Fitting an antibody to the hemochromatosis protein

A beta sheet poses an awkward chemical problem for an antibody: greasy, polar and charged side chains lie close together on a fairly flat surface, and each needs a different kind of partner. The site here, on the Ig-like C1-type domain of the human hereditary hemochromatosis protein, mixed leucines and valines with histidines, arginines and acidic loop residues.

Target sequence: PPLVKVTHHVTSSVTTLRCRALNYYPQNITMKWLKDKQPMDAKEFEPKDVLPNGDGTYQGWITLAVPPGEEQRYTCQVEHPGLDQPLIVIWE

Starting antibody variable domains: VH: QITLKESGPTLVKPTQTLTLTCTFSGFSFSKYFVEVSWIRQPPGKALEWLASIYSNYPDAYNPSLKSRLTVTKDTSKNQVVLTMTNMDPVDTATYYCARGGDFGLDYWGQGTLVTVSS VL: DIQMTQSPSSLSTSVGDRVTITCRASQDILVMLAWYQQKPGKAPKLLIYDGDILHSGVASRFSGSGSGTDFTFTISSLQPEDVATYFCQQEFFIRITFGQGTKLEIK

Structure prediction before any mutation:
């Protein structure tokens, strides 16, 4: 199953959230952002990137620019064959 | 504030099992993402990662040492325990525990030197 | 696993000089690299993460750059208190690996 980690970077006017799914197999994964617990349209954030780790596992991520101070409104949802139900993670 | 401290024996004999405890404060495994890692450093040598333990993910081990290592956690006591079997003089090192934050290993214990000799 | 190679292994220079240390990864790790400072007898201290972002409380004379496989750590003007061993660590894969370290001394 994926290890999911959400981090953020703050610039002067924009906060970028990154949701990473680490060390998972198989490659199939669905990742999306939720705003106020509502799924965001895929066109509202950057498409996911997926890379092989070199040992048969994968990692992937999605990013989202949000207004500073609104980070807590956003959560990352991950679906993967190795998870019994969707995993929902917020930045802490 | 966040602190970590390693404790356990400072001298073990070859073939014995080493058990080290990392006691920490200022964070807990009740949060979704928490990582505590064990790293060792032989005197004058490079850092070598041993194992990591997470709140919600299987333990990770250095593949070259995996058969000798076990990590466990006690969330009620804010402790992580490293067990390393079949110690050898080449395992003499300072052993650290460190927290993985959002980025990198941002807090480290002071380290404990473990000497393996007969 | 990802091998991290640092250069040089040791370095001796003067107060006020610019110091440059490099770290090369055996595969593309994007920008996912951290730099640590370790003074004698002390635990390592995180200085830089994600290749170029200073950790809280770290002096501005320290900086990082690079992406992919080649990364650089710079001290813009060496101070006496910067005598230490410096090392990199890749943040890309969960099996942590470190560079072998660069020992920095003042002539």
């Amino acid at each position: 199953p994926p290890l999911v980690k959400v981090t953020h970077h703050v610039t002067s006017s924009v906060t970028t959230l990154r949701c990473r799914a680490l060390n998972y197999y198989p490659q199939n994964i669905t990742m999306k952002w939720l705003k106020d617990k509502q799924p965001m349209d895929a066109k509202e954030f950057e498409p996911k990137d997926v890379l092989p780790n070199g040992d048969g596992t994968y990692q992937g991520w999605i990013t989202l620019a949000v207004p500073p101070g609104e980070e807590q409104r956003y959560t990352c949802q991950v679906e993967h064959p190795g998870l019994d139900q969707p995993l929902i993670v917020i930045w802490e | 504030q966040i602190t970590l401290k390693e404790s356990g024996p400072t001298l073990v004999k070859p073939t014995q099992t080493l058990t080290l405890t990392c006691t920490f404060s200022g964070f807990s495994f009740s949060k979704y993402f928490v990582e505590v890692s064990w790293i060792r450093q032989p005197p004058g040598k490079a850092l070598e990662w041993l194992a990591s333990i997470y709140s919600n993910y299987p333990d990770a081990y250095n593949p070259s040492l995996k058969s000798r290592l076990t990590v466990t956690k006690d969330t009620s006591k804010n402790q992580v325990v490293l067990t390393m079997t079949n110690m050898d003089p080449v395992d003499t090192a300072t052993y650290y525990c460190a927290r993985g934050g959002d980025f990198g290993l941002d807090y480290w214990g002071q380290g404990t030197l473990v000497t393996v000799s007969s | 696993d990802i091998q991290m190679t640092q250069s040089p292994s040791s370095l001796s220079t003067s107060v006020g000089d610019r110091v440059t240390i490099t770290c090369r990864a055996s595969q593309d790790i994007l920008v996912m690299l951290a730099w640590y400072q370790q003074k004698p007898g002390k635990a390592p201290k995180l200085l830089i993460y994600d290749g170029d972002i200073l950790h809280s409380g770290v002096a501005s004379r320290f900086s990082g750059s690079g992406s992919g496989t080649d990364f650089t750590f710079t001290i813009s003007s060496l101070q006496p208190e910067d005598v230490a061993t410096y090392f990199c660590q890749q943040e890309f894969f969960i099996r942590i690996t470190f560079g072998q370290g660069t020992k920095l001394e003042i002539k």

All structures and binding outcomes here were computed, and none was measured in an experiment. Residues are numbered sequentially along each chain, without an antibody numbering scheme. Each design made one substitution in the baseline, meaning the best design up to that point.

1. With light-chain isoleucine 94 changed to leucine, predicted affinity stayed about the same, and isoleucine was kept. This CDR-L3 residue had rested against target Leu3, Leu22 and Asn23. Leucine, equal in size but branched differently, lost Leu22. Elsewhere, light-chain Arg95 lost its salt bridge to target Asp55 while heavy-chain Tyr32 and Phe33 gained contacts, perhaps balancing the losses.

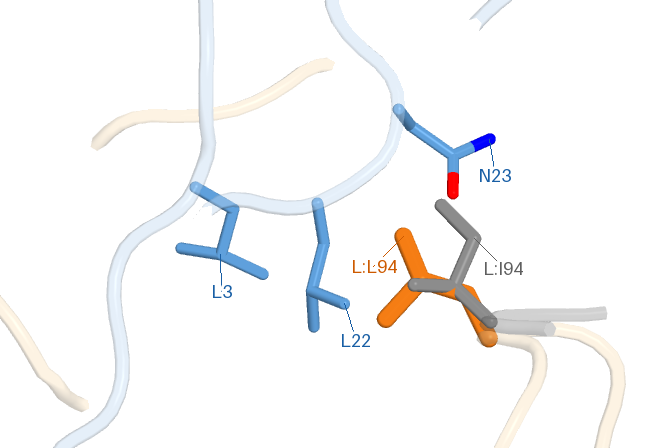
Light-chain isoleucine 94 (gray) to leucine (orange), with target Leu3, Leu22 and Asn23 in blue. In every panel, a dashed line is a polar contact in that particular model; only those that persist from model to model count as bonds in the text.

2. The binding prediction for light-chain phenylalanine 92 to glutamine was a large loss, so the baseline stood. In CDR-L3, phenylalanine had lain against target Leu51 and Gln59, with its backbone hydrogen-bonded to Gln59. The glutamine version could not be placed reliably, leaving its contacts unknown. A flexible polar side chain plausibly made a poor replacement for a broad hydrophobic ring.

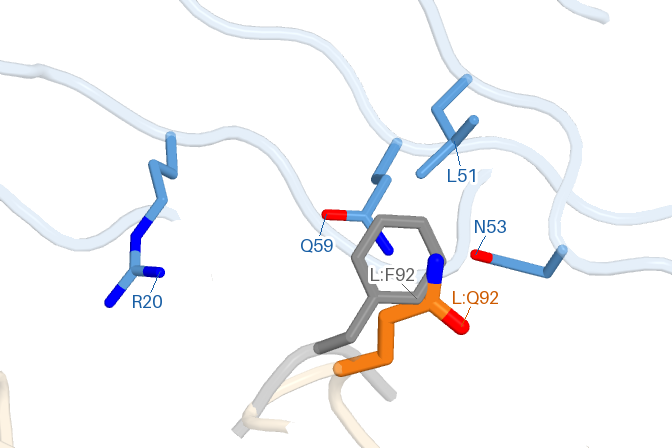
Light-chain phenylalanine 92 to glutamine, with target Arg20, Leu51, Asn53 and Gln59.

3. As a variant of the baseline, light-chain phenylalanine 93 to tyrosine was predicted to bind about equally well and was not adopted. The CDR-L3 ring still touched target Asn53 and now also hydrogen-bonded to Asp55. However, light-chain Arg95 lost its salt bridge to that same aspartate, suggesting that one polar partner had simply replaced another.

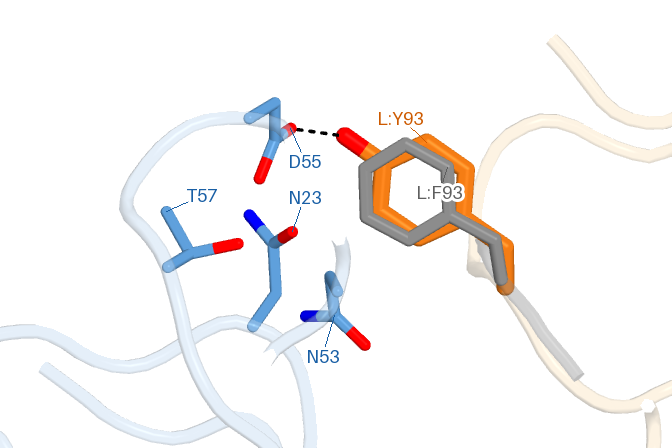
Light-chain phenylalanine 93 to tyrosine, with target Asn53 and Asp55.

4. The modelled interface for light-chain glutamine 27 to histidine was about as good as the baseline's, and glutamine stayed. This CDR-L1 residue had only grazed target Asn53, and histidine found no lasting partner, so little seemed at stake locally. Farther away, heavy-chain salt bridges to target Glu92 appeared, while light-chain Asp50 lost its bridge to target Arg18.

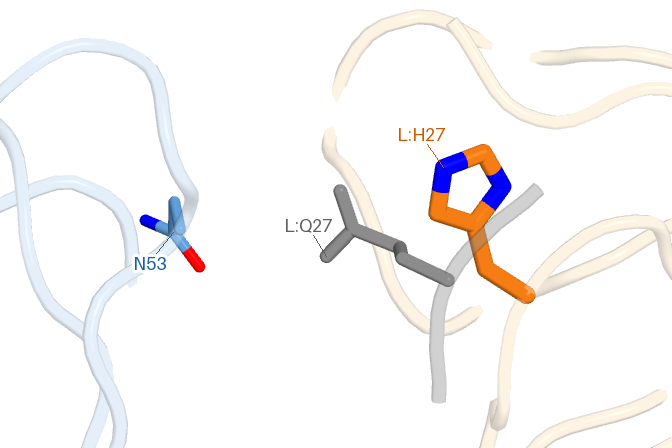
Light-chain glutamine 27 to histidine, with target Asn53.

5. Changing light-chain isoleucine 53 to arginine tightened the predicted hold on the target, and this design became the baseline. Both side chains leaned on target His9 from CDR-L2, so the contacts did not explain the gain. Arginine combines a hydrocarbon stem with a polar tip, which may have better suited a spot beside histidine.

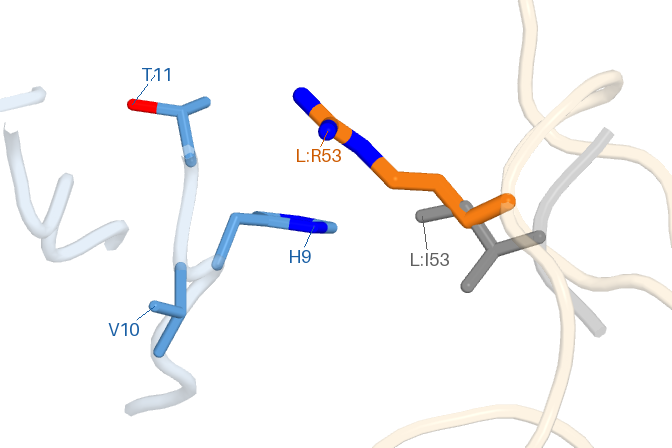
Light-chain isoleucine 53 to arginine, with target His9, Val10 and Thr11.

6. The heavy-chain glycine 100 to glutamate form was predicted to grip about as tightly as the baseline and was set aside. Glycine, in CDR-H3, had made no consistent contact, whereas glutamate formed a salt bridge with target Lys5. The cost of stripping water from both charges may have cancelled their attraction.

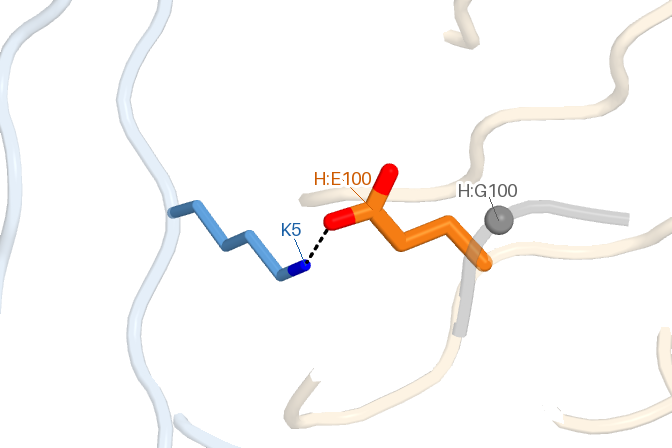
Heavy-chain glycine 100 to glutamate, with target Lys5.

7. With heavy-chain phenylalanine 103 changed to tryptophan, predicted affinity fell, and the substitution was dropped. In the baseline, this CDR-H3 ring sat against target Thr7 and His9, while tryptophan touched Thr7, His8 and Glu92. The heavy chain gained polar contacts, but light-chain Phe92 lost its backbone hydrogen bond to target Arg20 and its contact with Leu51. The bulkier ring may have shifted the antibody at the light chain's expense.

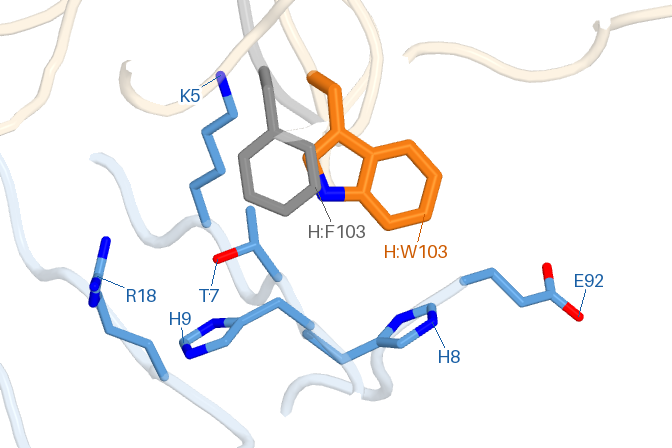
Heavy-chain phenylalanine 103 to tryptophan, with target Thr7, His8, His9 and Glu92.

8. The binding prediction for light-chain methionine 32 to phenylalanine was essentially no change, so methionine remained. From CDR-L1 it had met target Arg20, and the ring reached Arg18 as well. Aromatic faces can pair well with arginine, but any benefit may have been offset as light-chain Phe93 and Ile94 lost touch with target Asp55 and Leu22, respectively.

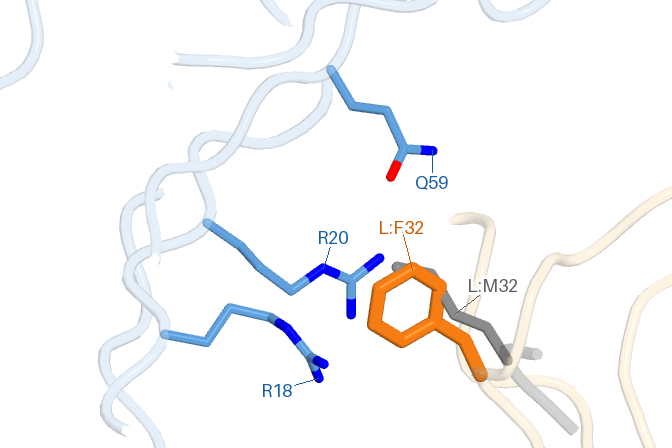
Light-chain methionine 32 to phenylalanine, with target Arg18, Arg20 and Gln59.

9. Retried on the baseline carrying light-chain Arg53, light-chain isoleucine 94 to leucine gave what was probably a weaker binder in the prediction, and it was not kept. Leucine held on to target Asn23 but exchanged Leu22 for Leu3. Leu22 was lost in both attempts, hinting that isoleucine's shape fitted better, though the earlier tie argued against a strong preference.

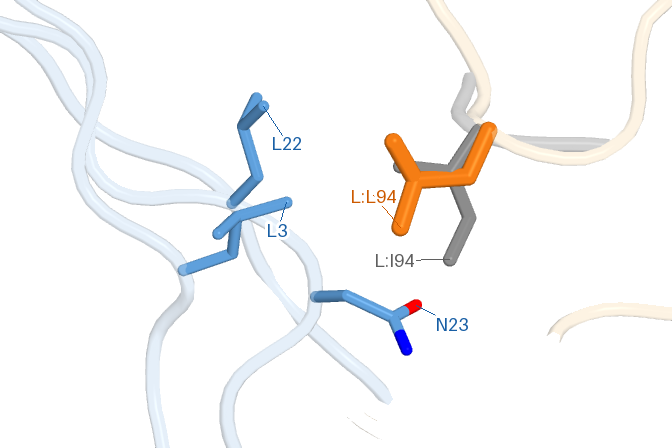
Light-chain isoleucine 94 to leucine, with target Leu3, Leu22 and Asn23.

10. The modelled interface for heavy-chain phenylalanine 103 to tyrosine was better, making this the new baseline. Phenylalanine had merely rested against target Thr7 and His9. Tyrosine lay against Thr7 and His8 and hydrogen-bonded to Thr7 and the His8 backbone, which neighboring heavy-chain Asp102 now also engaged. Given the tryptophan result, the site appeared to favor a single ring with a polar tip over extra bulk.

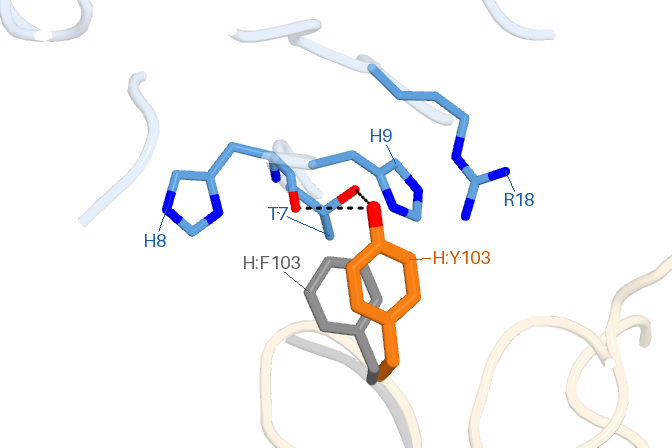
Heavy-chain phenylalanine 103 to tyrosine, with target Thr7, His8, His9 and Arg18.

11. Changing heavy-chain lysine 31 to leucine left the predicted hold neither clearly tighter nor looser, and lysine stayed. Either residue touched target Glu92 from CDR-H1. Lysine had formed no salt bridge there in this baseline, which may be why its charge was dispensable.

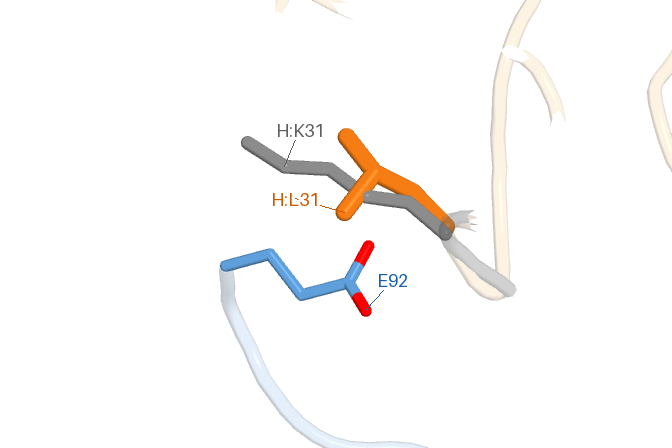
Heavy-chain lysine 31 to leucine, with target Glu92.

12. The heavy-chain tyrosine 32 to methionine form was computed to grip about as tightly, leaving the baseline unchanged. This CDR-H1 tyrosine had covered target Val4, Leu87 and Val89, with a backbone hydrogen bond to Glu92. Methionine retained that bond and the Val89 contact, and it leaned on Glu92 in place of Val4 and Leu87. An aromatic ring was apparently optional.

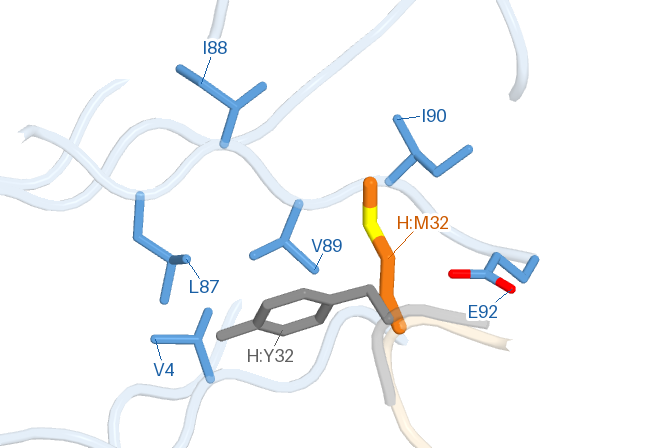
Heavy-chain tyrosine 32 to methionine, with target Val4, Leu87, Val89 and Glu92.

13. With heavy-chain tyrosine 32 changed to proline, predicted affinity dropped sharply, and the design was discarded. Proline touched only target Glu92, losing both the hydrophobic patch and the backbone hydrogen bond, while heavy-chain Phe33 moved from target Leu3 to Val4, Val6 and Val89. Since methionine had been tolerated, the likely trouble was proline's short, rigid ring and missing amide hydrogen, which could have reshaped the loop.

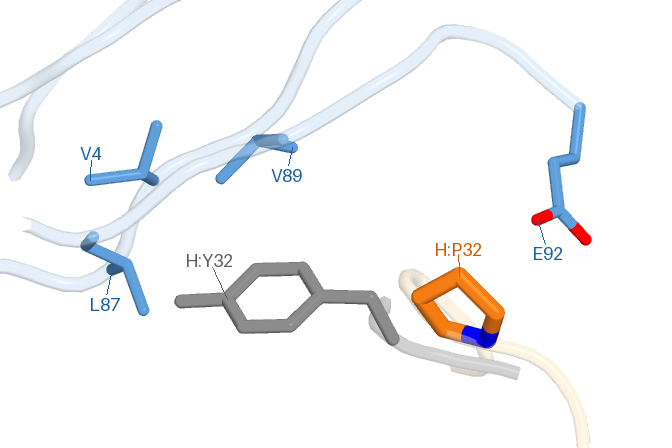
Heavy-chain tyrosine 32 to proline, with target Val4, Leu87, Val89 and Glu92.

14. The binding prediction for heavy-chain lysine 31 to arginine was no real change, so the baseline was retained. Arginine kept the contact with target Glu92 and added a hydrogen bond to its backbone, while heavy-chain Tyr57 lost its bond to target Pro1. With leucine also neutral, this position seemed to have little preference.

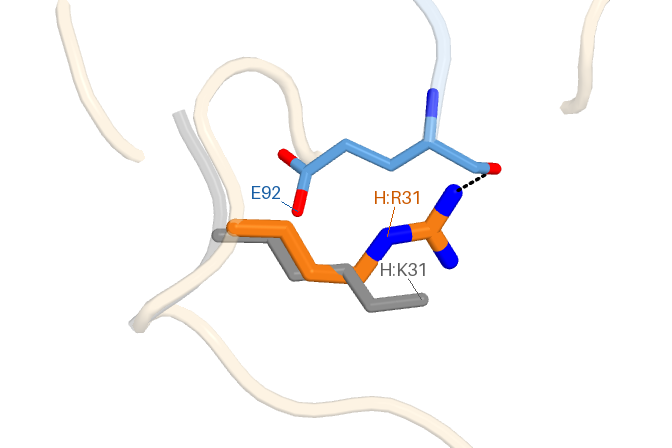
Heavy-chain lysine 31 to arginine, with target Glu92.

15. As a variant of the baseline, light-chain leucine 30 to histidine was a stronger predicted binder and was kept. In CDR-L1, leucine had touched target Leu51 and Trp61, whereas histidine met only Trp61. Its neighbors gained, however: light-chain Gln27 hydrogen-bonded to the backbone of target Pro52, and light-chain Asp28 and Met32 reached target Leu51 and Trp61, respectively. Pairing the histidine and tryptophan rings may have seated the loop better, outweighing contacts lost by heavy-chain Tyr32 and Tyr57.

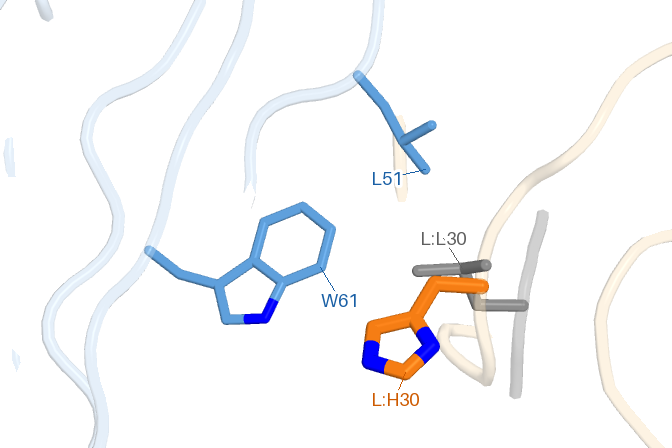
Light-chain leucine 30 to histidine, with target Leu51 and Trp61.

The best design combined light-chain isoleucine 53 to arginine, heavy-chain phenylalanine 103 to tyrosine and light-chain leucine 30 to histidine. It was predicted to be far better than the starting antibody, with moderate confidence in the modelled interface.

Final sequences: VH: QITLKESGPTLVKPTQTLTLTCTFSGFSFSKYFVEVSWIRQPPGKALEWLASIYSNYPDAYNPSLKSRLTVTKDTSKNQVVLTMTNMDPVDTATYYCARGGDYGLDYWGQGTLVTVSS VL: DIQMTQSPSSLSTSVGDRVTITCRASQDIHVMLAWYQQKPGKAPKLLIYDGDRLHSGVASRFSGSGSGTDFTFTISSLQPEDVATYFCQQEFFIRITFGQGTKLEIK

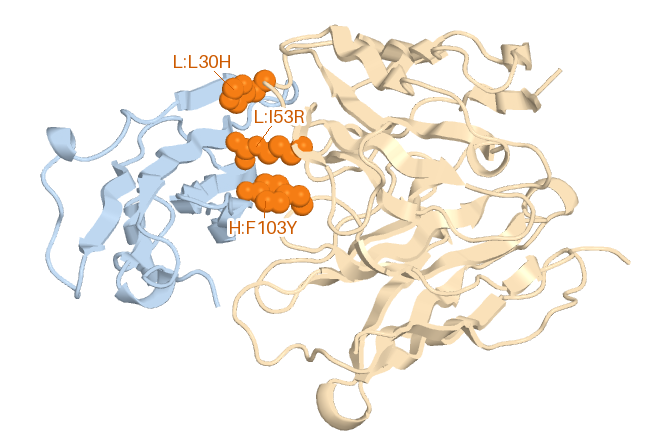
The final complex, with the target pale blue, the antibody pale orange and the substituted side chains as orange spheres.

For this target, the predictions favored well-fitted rings at a few positions: light-chain Phe92 against target Leu51 and Gln59, heavy-chain Tyr103 hydrogen-bonding to target Thr7 and His8, and light-chain His30 on target Trp61. Heavy-chain position 32 did well with tyrosine or methionine, each able to reach target Val89 and preserve the backbone bond to Glu92. In the light chain, arginine was preferred at 53, beside target His9, and isoleucine had a tentative edge at 94, beside target Leu22. Heavy-chain Phe33, Tyr54 and Tyr57 around target Leu3, and light-chain salt bridges to target Arg18 and Asp55, also lined the interface but were never varied.

The predictions argued against proline at heavy-chain 32, glutamine at light-chain 92 and tryptophan at heavy-chain 103. Extra polar bonds at heavy-chain 31 or 100, or at light-chain 93, brought no clear benefit, so a new contact was best judged together with what the rest of the interface gave up.